A nanobody against a Flavobacteriaceae Fe2OG dioxygenase domain-containing protein

The target was an Fe2OG dioxygenase domain-containing protein from Flavobacteriaceae, possibly a single domain of it, with this sequence: MEKVFQDITDFERKKQDFKKIGYIKFTSFFMKETFSSLLKESNTLLESHAKRKDFQMEETNNSPRKISTVSGHVIQEESKFITELYNNESLIEFLEELSGVKLYITPDISDRHAIHKLHKKNDVHGGHIDTYPFVLITCLEAPTEDGGGELEFVPYSTNLDDLGTKKSIIDAIKTGDSYFMHAGMSVHRVLPLRENTNRTVLVFTYADEISKDIKLSYSTDQLYN

The starting nanobody, numbered sequentially along its chain, was: QVQLQESGGGLVQTGGSLRLSCKASGRTDGIDVMAWSRQAPGKQREFVASILLNFDITYYSGSVKGRFTVSRDNAKETVYLQMNDLKPEDSAVYYCAATSDIYARRDIDEYDYWGRGTQVTVSS

Structure prediction before any mutation:
Amino acid sequence: MEKVFQDITDFERKKQDFKKIGYIKFTSFFMKETFSSLLKESNTLLESHAKRKDFQMEETNNSPRKISTVSGHVIQEESKFITELYNNESLIEFLEELSGVKLYITPDISDRHAIHKLHKKNDVHGGHIDTYPFVLITCLEAPTEDGGGELEFVPYSTNLDDLGTKKSIIDAIKTGDSYFMHAGMSVHRVLPLRENTNRTVLVFTYADEISKDIKLSYSTDQLYN
Amino acid sequence: QVQLQESGGGLVQTGGSLRLSCKASGRTDGIDVMAWSRQAPGKQREFVASILLNFDITYYSGSVKGRFTVSRDNAKETVYLQMNDLKPEDSAVYYCAATSDIYARRDIDEYDYWGRGTQVTVSS
Repeated sequence: MEKVFQDITDFERKKQDFKKIGYIKFTSFFMKETFSSLLKESNTLLESHAKRKDFQMEETNNSPRKISTVSGHVIQEESKFITELYNNESLIEFLEELSGVKLYITPDISDRHAIHKLHKKNDVHGGHIDTYPFVLITCLEAPTEDGGGELEFVPYSTNLDDLGTKKSIIDAIKTGDSYFMHAGMSVHRVLPLRENTNRTVLVFTYADEISKDIKLSYSTDQLYN
Repeated sequence: QVQLQESGGGLVQTGGSLRLSCKASGRTDGIDVMAWSRQAPGKQREFVASILLNFDITYYSGSVKGRFTVSRDNAKETVYLQMNDLKPEDSAVYYCAATSDIYARRDIDEYDYWGRGTQVTVSS
């Protein structure tokens, strides 16, 4: 079976680090050929199917969304490659070993594998926690340096008011990098873009034993439909 | 118990560069954040830069952002401060600091261990 992601050095230390803050970043995670295909297919999907969403999410204390999305339903219908990558056994086994948790594909198809894009000054994905606990985010295109769009998260806190405080961690990702996060247990946001620049990510979402039977993410209707 | 040893200080002309090193020794397995601060004569100690070691997440004071870079050598638990485009205002004793508090950043009171400092003097 062809390898789709890089060998990870010092894995036991990375596993301990993930446990400590619910976050870990991997430089150039997918193999070059895999990433090139992801980028090509994602750009085609964005061109043909992106939907612009400007709203405040009531479930997250009216935090703002100014974002373009391609839903997991569209990806499942239009990209065999991305759908197969999301279901890749080696990838899922790696994420299970990293998290120490049995992982499941999400029942909500729209939330399984989605593309999110910010492209205008002040575009933002406001503070929230996810319905499903784990997310692997791959950066398809990073914003310009100092262009905003950093991830802010608070390790293992579900309190939205902890964002913007000393408890939060802010990290930027580069094109080709991926991060894995306890997104169901850690409040997070994407900070506003400070200029017109692109932040494009592929979002893979996985359930655990407790969440594997939740049929619909709270955000699906407003974010993807 | 953690010991921190700074090195690399010295005299440099305005516009020059200098690289500081801080080596941690002792029980370093509990250290999550290392930082640089500085203190000029007659002034309070101020935050310069920090790094969340295992994640390479860095923070900078506004006065040094774009000119200074903090980095680390994983194998030796050494943190570096590369200082470029130095100005007379950068003249100070530079101190290395460390803590197990993953939230520590700009508040010097958040750091548990401190080095003895290394003098940086930038001539005008």

All structures and binding effects described here were computed, and none was measured.

Carrying N54D, the binder was predicted to attach to the target far less firmly. Its Asn54, in the CDR2 loop, had hydrogen bonded to the target's Arg13 and Asp17 and rested against the latter. Aspartate is nearly the same shape as asparagine, but gives up a hydrogen bond donor and takes on a negative charge, which probably sat badly beside Asp17. The variant could not be placed reliably on the target, and the starting sequence remained the working design.

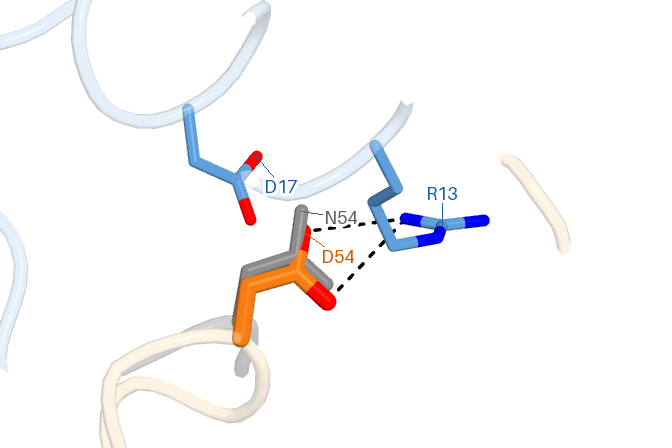
N54D beside the target's Arg13 and Asp17, with the old side chain in gray, the new one in orange and target residues in blue. In every panel, a dashed line is a polar contact in that particular model; the text follows the consensus of the predictions, so the two can differ.

Applied to the working design, D32R disfavored predicted binding and was dropped. The binder's Asp32, in CDR1, had formed a salt bridge, a pairing of opposite charges, with Lys20 on a target helix. Arginine presumably turned that attraction into repulsion, although the variant's position was too uncertain to show it.

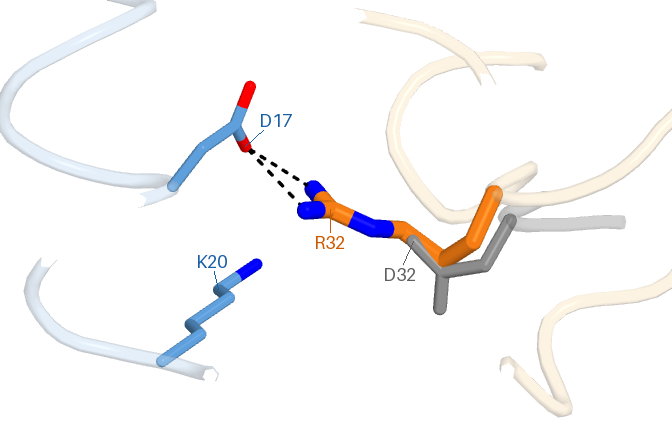
D32R with the target's Asp17 and Lys20.

With E110Y, the binder was expected to bind the target less readily. Glu110, in CDR3, had made a salt bridge to Lys166 in a target loop. Tyrosine is bulky and neutral, so the loss of charge pairing was a likely cause. No dependable model of the complex emerged, and the glutamate stayed.

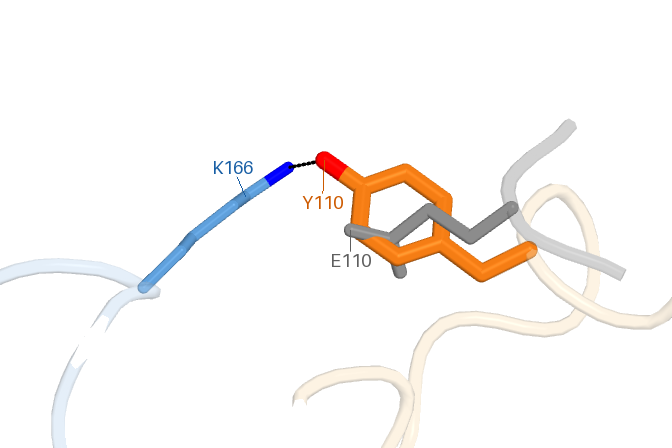
E110Y with the target's Lys166.

Carrying L52H, the binder was computed to hold the target much more weakly. Leu52, in CDR2, had only grazed Ile169 on a target strand. A polar histidine ring may have been a poor neighbor for that greasy side chain, but the variant had no trustworthy placement, and so faint a contact hardly explained so large a loss. The swap was discarded.

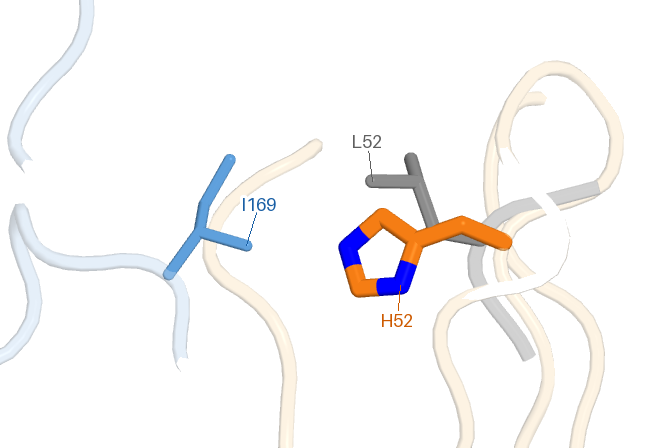
L52H with the target's Ile169.

The swap L52V strongly disfavored binding in the prediction and was also discarded. Valine kept the hydrophobic character next to the target's Ile169, yet the complex was again uncertain, so polarity could not account for both results. Valine is shorter than leucine and branches nearer the backbone. Perhaps leucine's particular shape supported the binder's own loop, something its target contacts would not reveal.

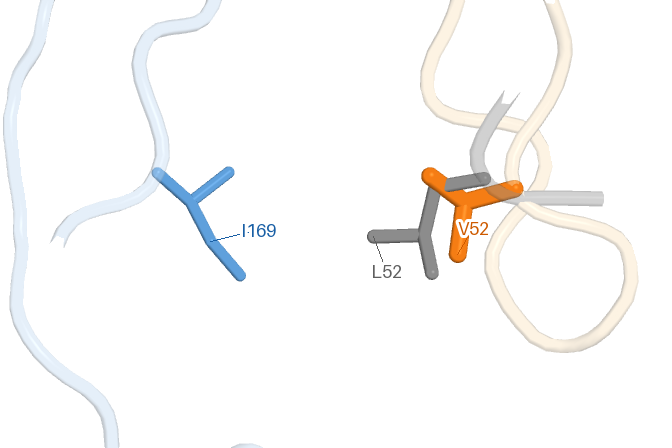
L52V with the target's Ile169.

With E110D, the binder was predicted to bind more readily, and this variant became the working design. Aspartate, one carbon shorter than glutamate, preserved the salt bridge to the target's Lys166. Elsewhere, the binder's Tyr59 settled against the target's Ile170, while its framework Lys65 came near the target's similarly charged Arg194. The shorter link may have seated the nanobody a little differently. Taken with the tyrosine result, this suggested that both charge and reach mattered at position 110.

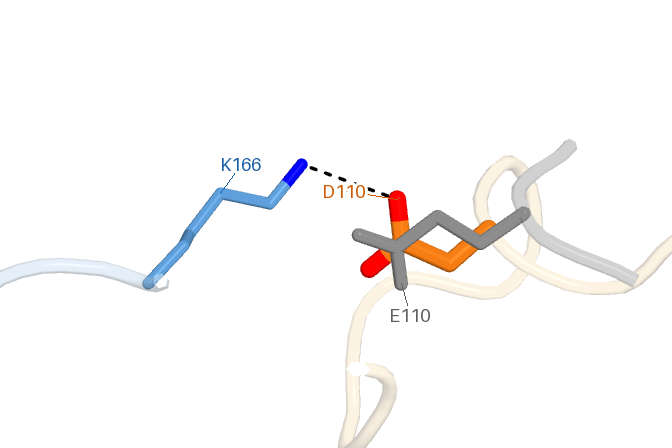
E110D with the target's Lys166.

Carrying F55L, the binder was expected to attach less firmly. The ring of Phe55, in CDR2, had lain against Asp17 and Ile21 of the target helix, whereas leucine touched the target's Tyr23 instead. The binder's Ile102 gained contact with the target's Pro155, but its Ile57 and Tyr59 lost their packing against the target's Ile169 and Ile170, and its Lys65 moved away from the target's Arg194. A broad, flat ring apparently helped hold the loop in place, and phenylalanine was retained.

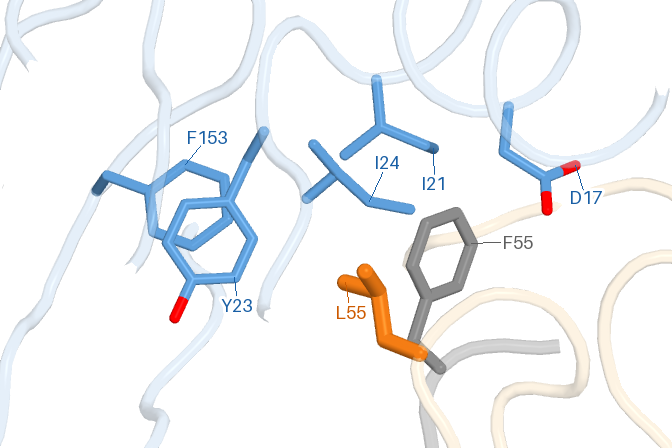
F55L with the target's Asp17, Ile21, Tyr23, Ile24 and Phe153.

Applied to the working design, D32K heavily disfavored modelled binding and was set aside. Like arginine earlier, lysine replaced the acidic partner of the target's Lys20 with a positive charge. The binder could not be positioned with confidence, a result consistent with a broken salt bridge and possibly added repulsion.

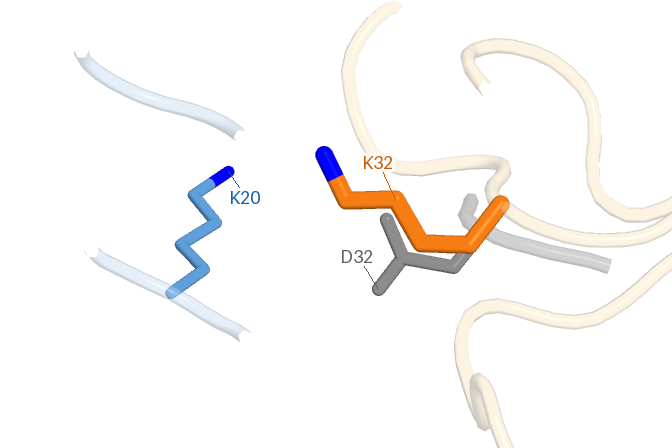
D32K with the target's Lys20.

With Y59D, the binder was predicted to bind about as before, and the working design was unchanged. Tyr59, in CDR2, had hydrogen bonded to the backbone of the target's Ile170 and leaned against that residue. The much shorter aspartate made no lasting contact with the target. Those interactions therefore seemed dispensable, a reminder that seeing a contact in a model says little about its worth.

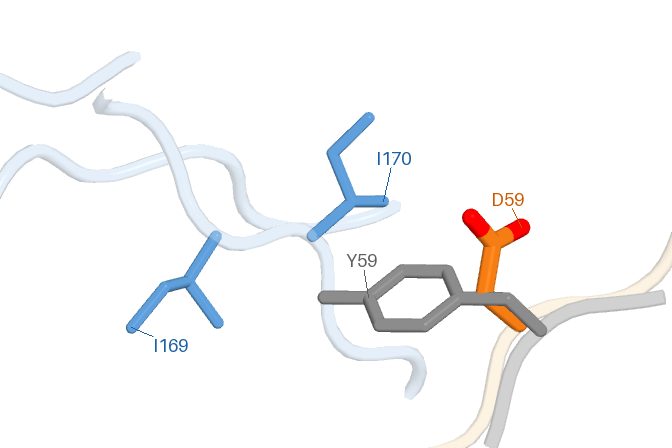
Y59D with the target's Ile169 and Ile170.

Carrying D32V, the binder was computed to attach far less firmly, so the aspartate stayed. Valine could neither pair with the target's Lys20 nor repel it electrostatically, yet this variant too lacked a reliable placement. Repulsion was therefore not needed for a loss. The simplest reading of all three swaps at position 32 was that the acidic side chain itself mattered.

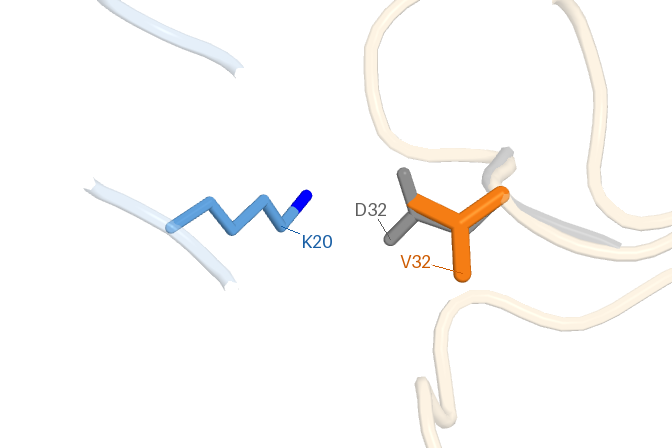
D32V with the target's Lys20, the variant overlaid on the earlier design's pose.

Applied to the working design, F55Y favored predicted binding and was carried forward alongside E110D. Tyrosine kept the ring against the target's Asp17 and Ile21 and added a hydrogen bond to the backbone of Asp17. Its hydroxyl group was the likely source of the gain, since it offered a polar attachment without sacrificing the aromatic surface that leucine had lacked.

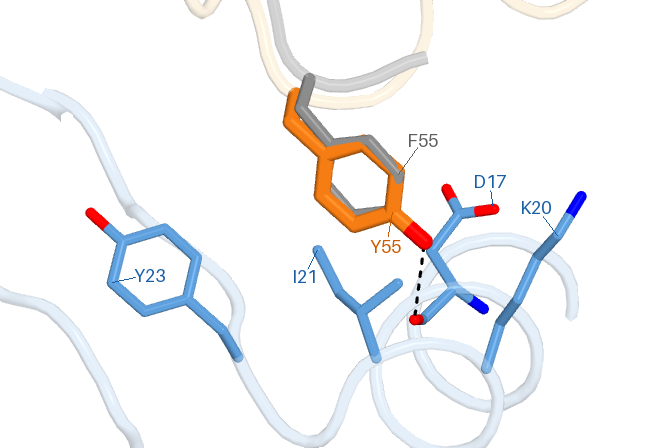
F55Y with the target's Asp17, Lys20, Ile21 and Tyr23.

With N54D, now tested on the updated working design, the binder was expected to bind less readily. Here the binder's Asn54 had touched and hydrogen bonded to the target's Asp17. This time the variant could be placed: Asp54 formed a salt bridge with the target's Arg13, but lost the hydrogen bond and remained pressed against the negative Asp17. The new charge pair apparently did not repay those costs, and asparagine was kept.

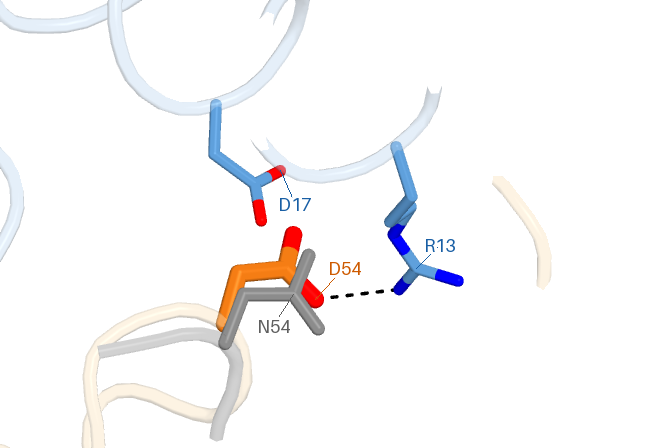
N54D with the target's Arg13 and Asp17.

Carrying R105K, the binder was predicted to attach more firmly, and the swap joined the working design. Arg105, in CDR3, had hydrogen bonded to the backbone of the target's Ser168. Lysine kept that bond and also engaged the backbone of the target's Lys166. Both side chains are positive, so the gain probably came from geometry, with lysine's compact amino group fitting among the loop's backbone oxygens better than arginine's wide, flat tip.

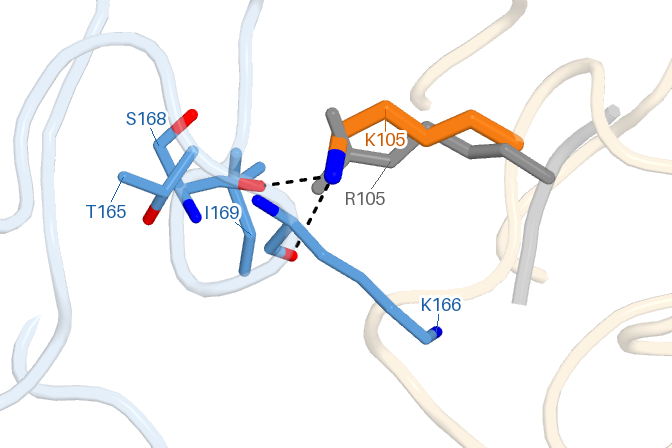
R105K with the target's Thr165, Lys166, Ser168 and Ile169.

The swap Y59W sharply disfavored computed binding and was rejected. Tryptophan lost tyrosine's contacts with the target's Ile170 and found no stable replacement. The binder's Ile57 left the target's Ile169, and its Lys65 lost both a salt bridge to the target's Asp146 and its closeness to Arg194. Meanwhile, the binder's Tyr55 gained packing and a backbone hydrogen bond at the target's Tyr23, and its Ile102 met the target's Ile21. Because aspartate had given up the Ile170 contacts at no clear cost, the likelier problem was that the larger ring shifted the whole interface.

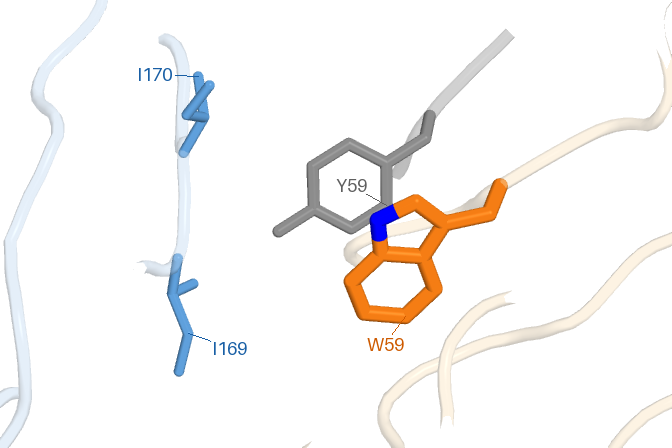
Y59W with the target's Ile169 and Ile170.

With N54V, the binder was expected to bind far less readily, and the swap was not kept. Valine's side chain could not replace asparagine's hydrogen bond to the target's Asp17, and the modelled complex became unreliable. Valine and aspartate differ in charge but both lack a donor group, which suggested that donating a hydrogen bond was the important job at position 54.

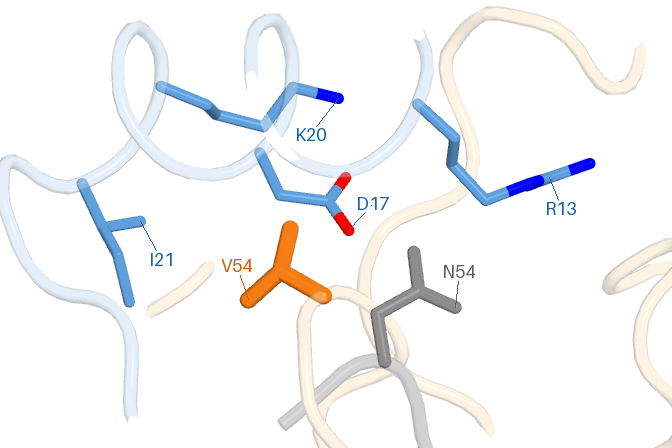
N54V with the target's Arg13, Asp17, Lys20 and Ile21.

Carrying D101L, the binder was predicted to attach with about equal firmness, so Asp101 was left in place. This CDR3 residue had formed a salt bridge to the target's Lys166, while leucine made no consistent target contact. The binder's Tyr103 moved against Lys166 and away from the target's Pro155 and Ile169. The loss may have been tolerated because the binder's Asp110 still paired with the same lysine.

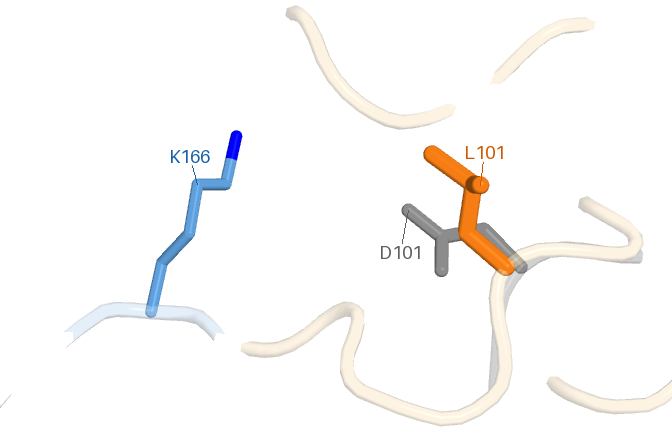
D101L with the target's Lys166.

The best design overall was E110D/F55Y/R105K, which had a confidently modelled interface and was predicted to bind far better than the starting nanobody. Its sequence was: QVQLQESGGGLVQTGGSLRLSCKASGRTDGIDVMAWSRQAPGKQREFVASILLNYDITYYSGSVKGRFTVSRDNAKETVYLQMNDLKPEDSAVYYCAATSDIYAKRDIDDYDYWGRGTQVTVSS

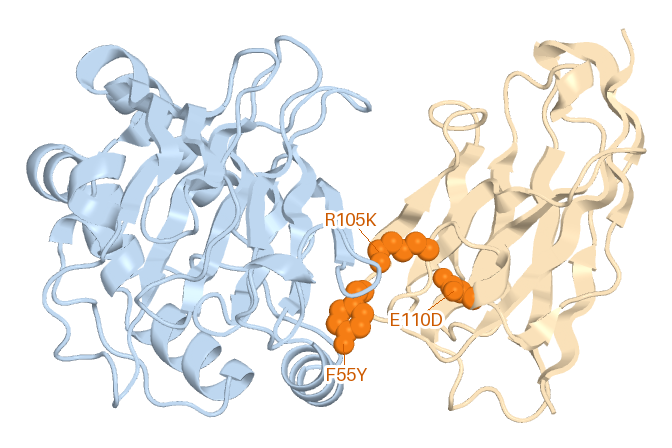
The whole final complex, with the target in pale blue, the binder in pale orange and the side chains that differ from the start as orange spheres.

Along the target's helix, the predictions favored an acid at binder position 32 facing Lys20, a neutral hydrogen bond donor at 54 facing Asp17, and tyrosine at 55 lying against Asp17 and Ile21. At the target's Lys166 and Ser168, they favored a short acid at binder position 110 for the lysine's charge and a lysine at 105 for the backbone. Leucine was preferred at binder position 52 despite its faint contact, while the contacts made by 59 and 101 appeared expendable. The binder's Ile57, Lys65 and Tyr103 also touched the target but were never varied. The predictions argued against removing the acid at 32 or 110, putting aspartate or valine at 54, changing the shape at 52, losing the ring at 55 and adding bulk at 59.